# Nanobody design against a Lentzea sigma factor-like helix-turn-helix DNA-binding protein

Target sequence: MTTRGTRTPGAGLVADALSALEPEHRVVVVRAFYGGESVTELSAALGLSRAVVKFRLHLGLHAFRKALQENGVMES

Starting nanobody, numbered sequentially rather than by an antibody scheme: EVQLVESGGGLVQTGDSLRLSCAASGSDDEFFQMAWFRQAPGKQRELVARVNVLEPPEYADFAKVRFTISRDTAKQTVYLQMSSLRPEDTAVYYCAVLRSGKYYWGQGTQVTVSS

The predicted pose of the binder on its target:
Amino acid sequence: MTTRGTRTPGAGLVADALSALEPEHRVVVVRAFYGGESVTELSAALGLSRAVVKFRLHLGLHAFRKALQENGVMES
Amino acid sequence: EVQLVESGGGLVQTGDSLRLSCAASGSDDEFFQMAWFRQAPGKQRELVARVNVLEPPEYADFAKVRFTISRDTAKQTVYLQMSSLRPEDTAVYYCAVLRSGKYYWGQGTQVTVSS
């Protein structure tokens, strides 16, 4: 993805987007993308199969991107 | 064990372009944040560009116009396209990935830009 000219979201926009996620999706998104935990580590820590962790990451990513776009690109 | 292999460095002239590549391996799990840093002689290592799946890429001020970071998720590979190179871009360029709260670093690839 070409990123020249694309603005980095402000801290408030990221926090708002994270708050929009369902709790079970938010926990995996935060720990994976900001904590660097792998799917395997999250599976063990949360007592979930790797497939469930991947699914929650997928859904969380889509919800996060949607919330970010609504706040940062078109709606702010 | 996480392993990073950088390539694409070399000796070039002012105004040239280079494309750096970094392949991450040693884990069955995806790396969600990847970055390029650089370190010139006598200077501190500094961020060049960072990418993850959540946010638009972040660039240092010196890189915003001339450099582009991109990634190939299927290959767990990150690229740095460098254009309009200048002597001050001379440095060892390091690939980095985030795992378990720590950055893991590659061996670095030397980029040397002669005037």
């Amino acid at each position: 993805m070409t990123t020249r000219g694309t603005r980095t979201p402000g801290a408030g926009l990221v926090a708002d987007a994270l708050s929009a996620l369902e709790p079970e999706h938010r926990v995996v998104v935060v720990r994976a993308f900001y904590g660097g935990e792998s799917v395997t580590e999250l599976s063990a820590a949360l007592g979930l199969s790797r497939a469930v962790v991947k699914f929650r990451l997928h859904l969380g990513l889509h919800a996060f991107r949607k919330a970010l776009q609504e706040n940062g690109v078109m709606e702010s | 064990e996480v392993q990073l292999v950088e390539s694409g460095g070399g000796l070039v002239q002012t105004g040239d372009s280079l494309r750096l590549s970094c392949a991450a391996s040693g884990s069955d799990d995806e790396f969600f944040q990847m970055a390029w840093f650089r370190q010139a002689p006598g200077k501190q290592r500094e961020l060049v560009a960072r990418v993850n799946v959540l946010e638009p890429p972040e660039y240092a001020d010196f890189a915003k116009v001339r450099f582009t970071i991109s990634r190939d998720t299927a290959k767990q590979t990150v690229y740095l396209q460098m254009s309009s190179l200048r002597p001050e871009d001379t440095a060892v360029y390091y690939c980095a990935v985030l795992r378990s709260g720590k950055y893991y670093w590659g061996q670095g690839t030397q980029v040397t830009v002669s005037s």

All structures and effects described here are computed predictions, and none has been confirmed by experiment.

## CDR1, CDR3 and the region around target Ser38

The first variant is P57S+R99N. The binder's Pro57 in CDR2 has no consistent contact, while Arg99 in CDR3 hydrogen-bonds to the backbone of target Gly36 and rests against Ser38. This sequence is predicted to bind more loosely than the starting design, which remains the current lead. The complex cannot be modelled reliably, so the idea that asparagine is too short to replace arginine is only a guess.

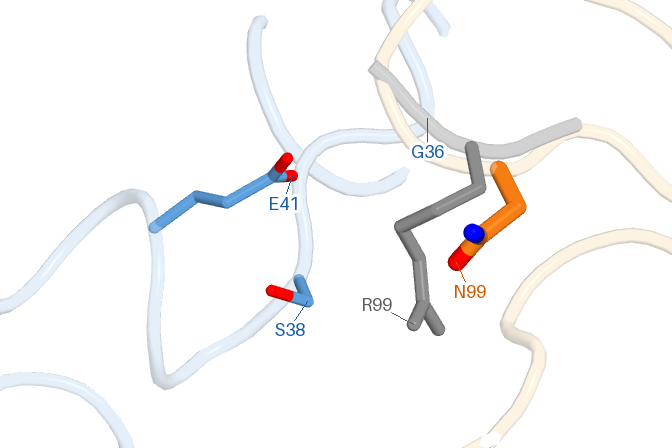
R99N near target Gly36, Ser38 and Glu41, with the old side chain gray, the new one orange and target residues blue. Here and below, any dashes link polar atoms that lie close in one sampled model; the text goes by what most predictions agree on, which may be fewer bonds.

D29N+F32Q changes CDR1, where Asp29 forms a salt bridge with target Arg50, hydrogen-bonds to Ser38 and Thr40 and touches Val39, and Phe32 lies against target Ala32 and Phe33. Once the pair is introduced, the nanobody becomes a much weaker binder in the prediction. No dependable pose emerges; losing a charge and a hydrophobic ring together may be too costly.

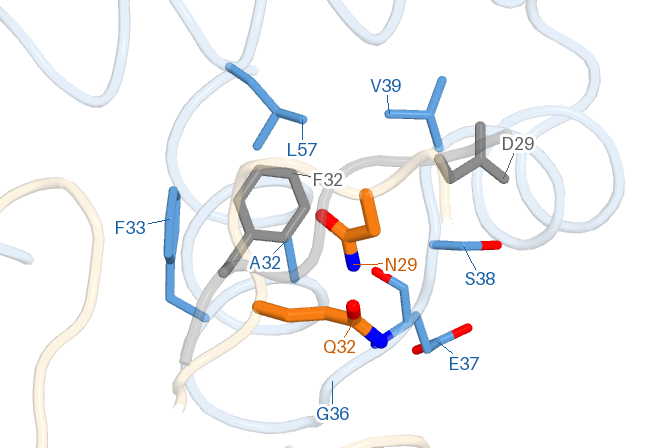
D29N+F32Q laid onto the earlier pose, near target Ala32, Phe33, Ser38 and Val39.

F32L+P57Q replaces the same ring over target Ala32 and Phe33, along with the non-contacting proline. Under these substitutions, the interface is expected to become much weaker. The placement is again uncertain, but the result hints that being hydrophobic is not enough at binder position 32.

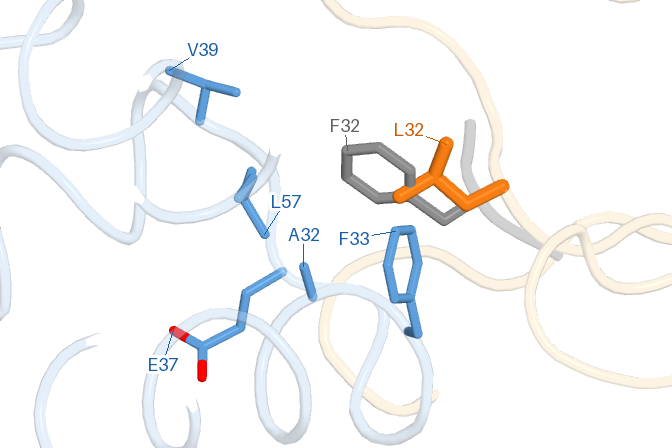
F32L beside target Ala32, Phe33 and Val39.

## CDR2, the target's aromatic patch and neighbouring Gly35

P57L+Y59N alters two CDR2 residues with no lasting hold on the target. The sequence containing them is predicted to bind with about unchanged tightness and is not kept. Neither new side chain engages, and binder Pro56 leaves target Pro9 at no evident cost. Since Pro57 can be replaced here, suspicion for the earlier losses leans toward binder positions 32 and 99.

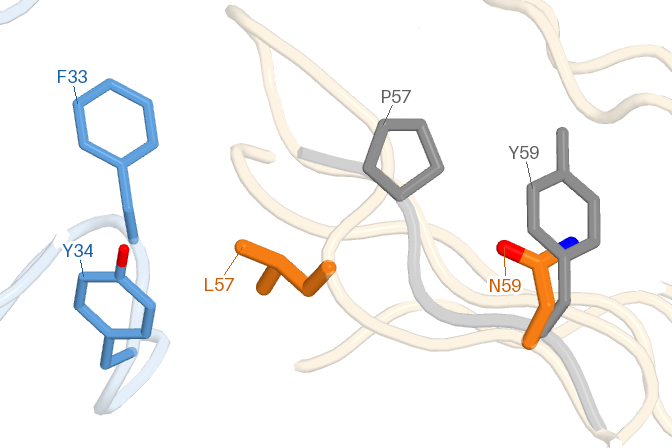
P57L+Y59N with target Phe33 and Tyr34, the old binder laid onto the new pose.

E55L removes a glutamate that hydrogen-bonds to target Tyr34. With it, the modelled binder is neither tighter nor weaker, and the lead stands. The pose shifts and Leu55 meets target Phe33, Phe64 and Arg65, while binder Val53 loses its contact with Phe33 and its backbone bond to Arg65. Gains and losses seem to cancel.

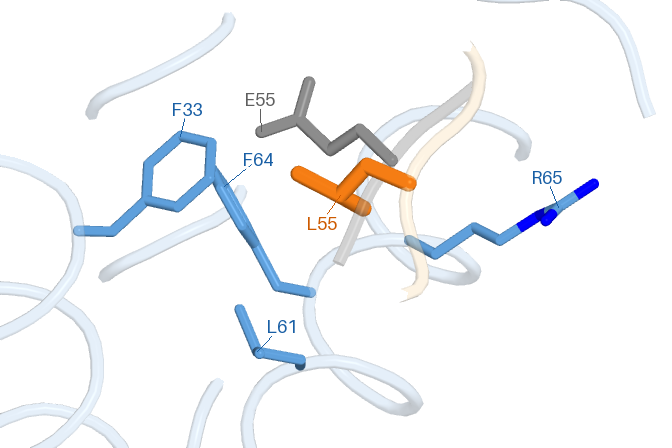
E55L with target Phe33, Leu61, Phe64 and Arg65, the old binder laid onto the new pose.

G101K adds a side chain to a CDR3 residue whose backbone hydrogen-bonds to that of target Gly35. The predicted interface becomes neither stronger nor weaker, so the substitution is dropped. Lys101 keeps the bond and leans on Gly35, suggesting room for a long side chain, but it forms no salt bridge.

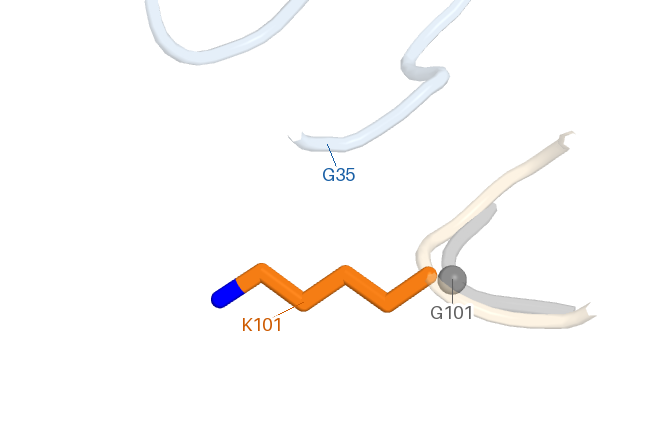
G101K next to target Gly35.

L54I reshapes a CDR2 side chain nestled among target Val29, Phe33, Tyr34 and Phe64. This sequence is predicted to bind more tightly and becomes the current lead. Ile54 trades Val29 for Leu61, and binder Asn52 gains a hydrogen bond to the backbone of target Phe33. Branching closer to the backbone probably fits this hydrophobic patch better.

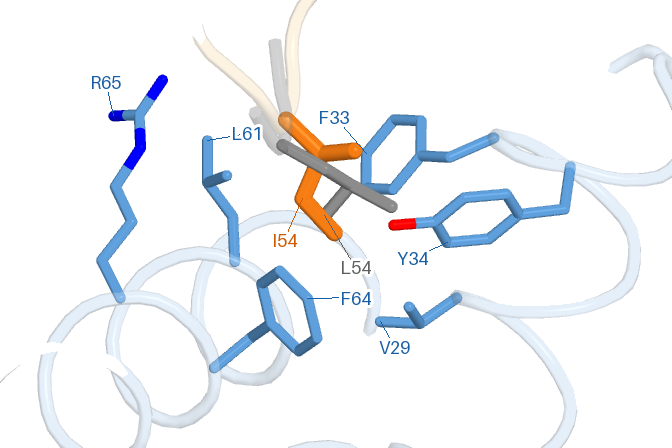
L54I among target Val29, Phe33, Tyr34, Leu61 and Phe64.

In V53G+G101R, the outgoing Val53 touches target Phe33 and bonds through its backbone to Arg65, while Gly101 pairs with target Gly35. Once both are introduced, the nanobody is a tighter binder in the prediction, and both are carried forward. The backbone bonds survive, and Arg101 forms a salt bridge with target Glu37 despite the like charge of target Arg31 nearby. That bridge, which lysine lacks, is a plausible reason, although Gly53 may also help by letting CDR2 settle.

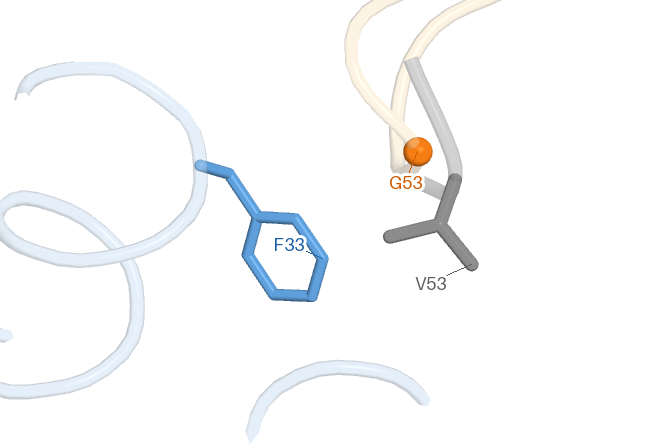
V53G beside target Phe33.

I54L+P56E replaces Ile54, seated against target Phe33, Tyr34, Leu61 and Phe64, and Pro56, which touches target Pro9 in the current lead. Under this pair, the computed interface becomes weaker. Leu54 swaps Leu61 for Val29 again, and Glu56 finds no stable partner. Undoing the earlier gain could explain this, with the lost proline perhaps adding to it.

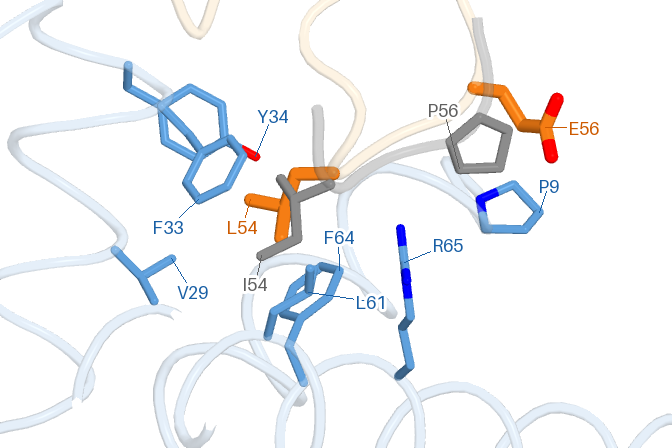
I54L+P56E near target Pro9, Val29, Phe33, Leu61 and Phe64.

E55L+L98F changes Glu55, now touching target Phe64 as well as bonding to Tyr34, and Leu98, which covers target Gly35 and Gly36. The sequence is predicted to bind far more loosely. Leu55 reaches only target Leu68, and binder Ile54 loses Tyr34, while Phe98 still covers the glycines. E55L is neutral in the starting design, so either the ring is unwelcome or Leu55 suits the altered CDR2 less well.

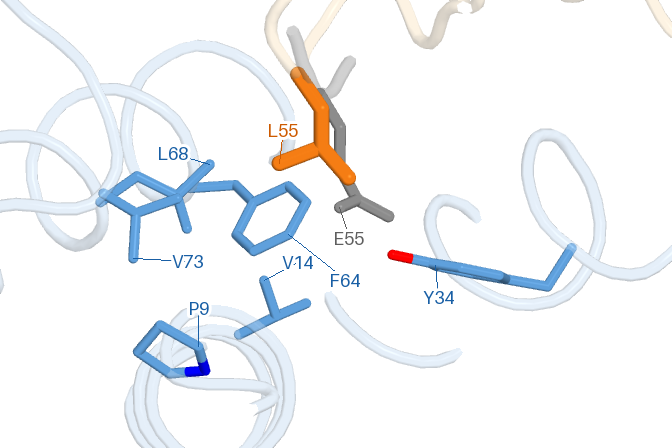
E55L near target Val14, Tyr34, Phe64 and Leu68.

## CDR3 and the target loop from Gly35 to Ser38

R99K+S100A changes two binder residues that hydrogen-bond to the backbone of target Gly36; Arg99 also touches Ser38, and Ser100 bonds to Glu41. With these in place, the nanobody is expected to become a much weaker binder. The model cannot place it convincingly. Lysine preserves the charge, so arginine's hydrogen-bonding group, the serine hydroxyl or both may be what matters.

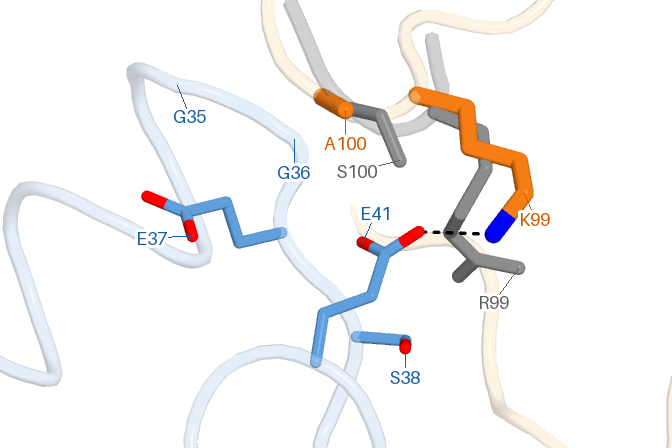
R99K+S100A by target Gly36, Ser38 and Glu41.

Q33E+S100R replaces the binder's Gln33, which only grazes target Phe33, and Ser100, the partner of target Gly36 and Glu41. The predicted interface becomes much weaker. The pose shifts, Glu33 remains marginal, and Arg100 lies against Glu41 without a salt bridge, while binder Arg99 loses its bond to Gly36. A large residue at 100 may unseat the loop even when its charge looks complementary.

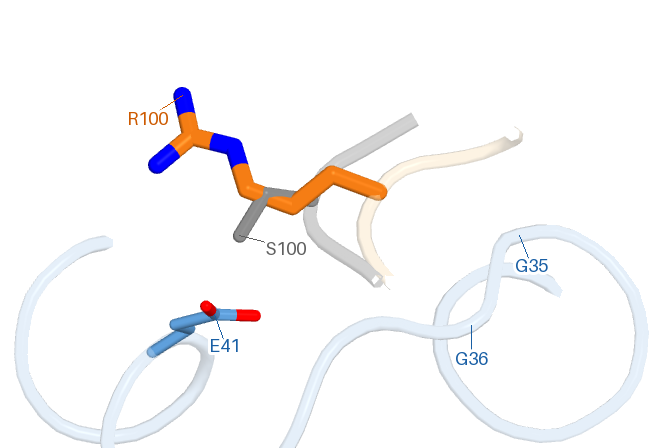
S100R with target Gly35, Gly36 and Glu41.

F32Y+L98I makes conservative changes to Phe32, on target Ala32 and Phe33, and Leu98, on target Gly35 and Gly36. The sequence containing them is predicted to bind far more loosely. Tyr32 keeps the same partners, but Ile98 hardly reaches the glycines. Poorer coverage of that exposed backbone is a possible cause, though the added hydroxyl could also be costly.

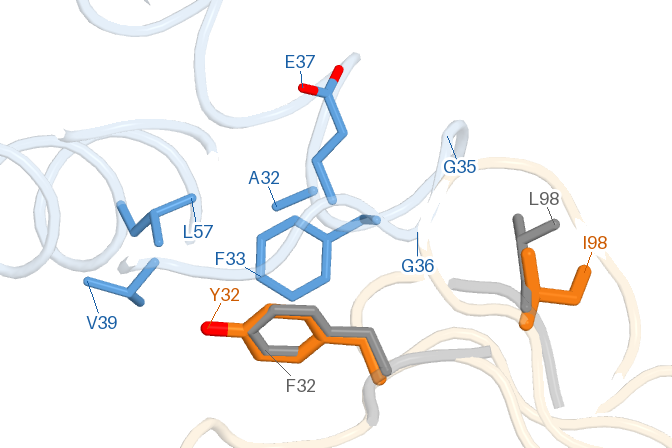
F32Y+L98I with target Ala32, Phe33, Gly35 and Gly36.

I54F+R99H puts rings in place of Ile54, in the target's aromatic patch, and Arg99, at target Gly36 and Ser38. Once they are introduced, the modelled binder becomes much weaker. Phe54 extends to target Leu18 and Val29, but His99 only brushes its neighbours, and binder Leu98 and Arg101 both lose target Gly35. Extra hydrophobic contact apparently cannot make up for a displaced CDR3, and the larger ring may itself crowd the patch.

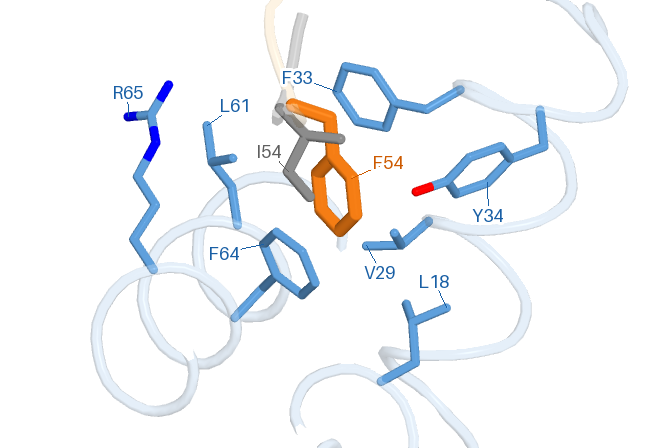
I54F among target Leu18, Val29, Phe33, Tyr34, Leu61 and Phe64.

R99T+S100N offers other polar side chains for the binder's bonds to target Gly36 and Glu41. Under this pair, the interface is expected to become much weaker. Thr99 makes little contact, Asn100 bonds to target Ser38 instead of Glu41, and binder Leu98 and Arg101 again lose Gly35. The CDR3 residues seem to depend on one another for their alignment.

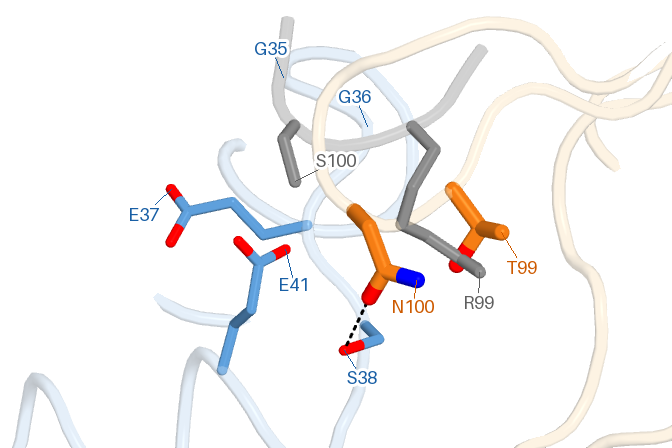
R99T+S100N by target Gly35, Gly36, Ser38 and Glu41.

## The hydrophobic surface around target Phe33

F32I+I54L alters two binder residues touching target Phe33, with Phe32 also on Ala32 and Ile54 also on Tyr34, Leu61 and Phe64. This sequence is predicted to bind more loosely. Ile32 retains its partners, while Leu54 again exchanges Leu61 for Val29. The reversion may suffice as an explanation, leaving the role of Ile32 unclear.

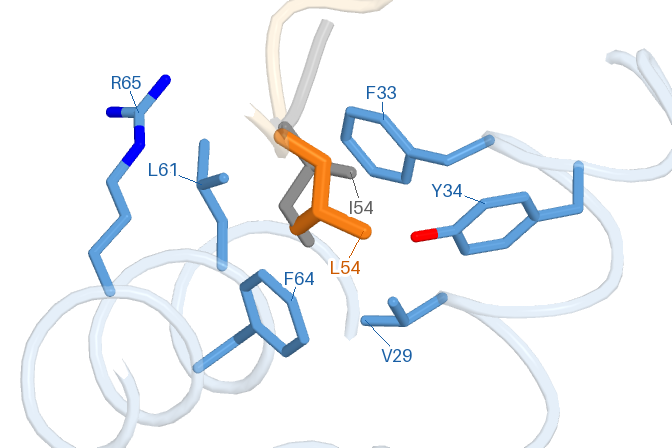
I54L with target Val29, Phe33, Tyr34, Leu61 and Phe64.

N52V+E55I replaces Asn52, at the fringe of target Phe33 and Tyr34, and Glu55, which bonds to Tyr34 and touches Phe64. With both introduced, the nanobody becomes a tighter binder in the prediction and the new current lead. Val52 sits against Phe33 and Tyr34, Ile55 meets target Val14, Phe33 and Phe64, and binder Phe32 reaches target Leu57. Broader hydrophobic burial probably outweighs the hydrogen bonds lost to Tyr34, Ser38 and Arg65. Neither substitution can be credited alone, and Leu55 shows that hydrophobicity there is no guarantee.

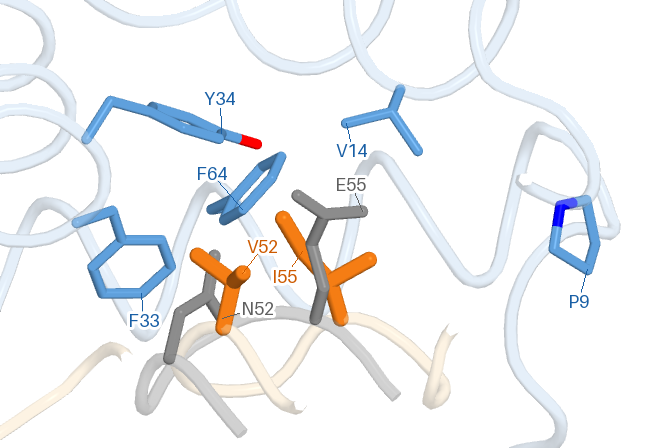
N52V+E55I against target Val14, Phe33, Tyr34 and Phe64.

F32I+Y59E changes Phe32, now spanning target Ala32, Phe33, Leu57 and Leu61, and Tyr59, which skims target Arg7. The computed interface becomes weaker, and the lead is retained. Ile32 misses both leucines, Glu59 finds no partner, and binder Asp29 loses its salt bridge with target Arg50. The ring's reach is probably part of what is missing.

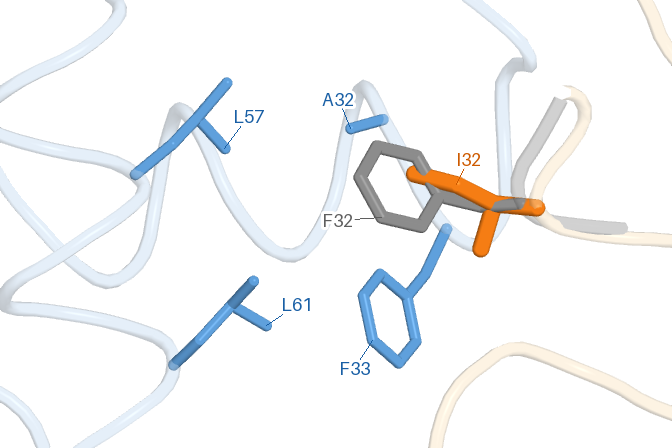
F32I near target Ala32, Phe33, Leu57 and Leu61.

D29N+I54L replaces Asp29, which touches target Ser38 and Val39 and pairs with Arg50, and Ile54, now against target Phe33, Phe64, Arg65, Leu68 and Met74. The sequence is predicted to bind with about unchanged tightness and is not adopted. Leu54 keeps only Phe64 and Arg65, but Asn29 bonds to the backbone of target Val39, and binder Asp28 takes over the Arg50 salt bridge and bonds to target Thr40. This compensation may mask a cost of leucine, or the preference for isoleucine may have faded in the remodelled CDR2.

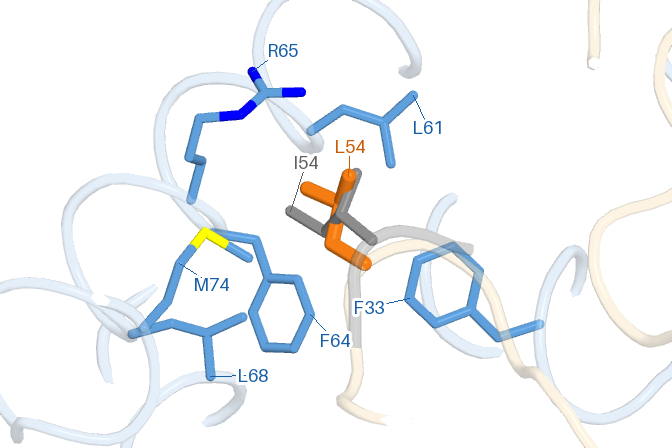
I54L near target Phe33, Phe64, Arg65, Leu68 and Met74.

## What this target wants

The best design carries N52V+V53G+L54I+E55I+G101R. Its interface is modelled with confidence, and it is predicted to bind far more tightly than the start.

Final sequence: EVQLVESGGGLVQTGDSLRLSCAASGSDDEFFQMAWFRQAPGKQRELVARVVGIIPPEYADFAKVRFTISRDTAKQTVYLQMSSLRPEDTAVYYCAVLRSRKYYWGQGTQVTVSS

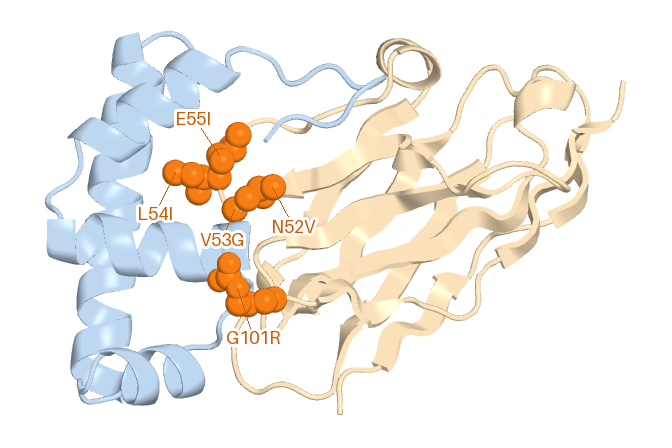
The final complex, with the target pale blue, the binder pale orange and side chains that differ from the start as orange spheres.

The predictions favor branched hydrophobic side chains in CDR2, with Val52, Ile54 and Ile55 covering the surface around target Phe33, Tyr34 and Phe64 and accompanied by glycine at binder position 53. In CDR1 they favor Phe32, whose ring reaches target Leu57 and Leu61, and an acidic residue near target Arg50, supplied by Asp29 or apparently Asp28. Binder positions 57 and 59 look comparatively tolerant.

Along the target's glycine loop, the predictions favor a precisely aligned CDR3: Leu98 over the glycines, Arg99 bonded to Gly36, a small Ser100 bonded to Glu41, and Arg101 paired with Glu37. They argue against replacing binder residues 32, 98, 99 or 100, even conservatively. Every variant that does so is predicted to bind more weakly, although each carries a second substitution, so the case rests on the repeated pattern.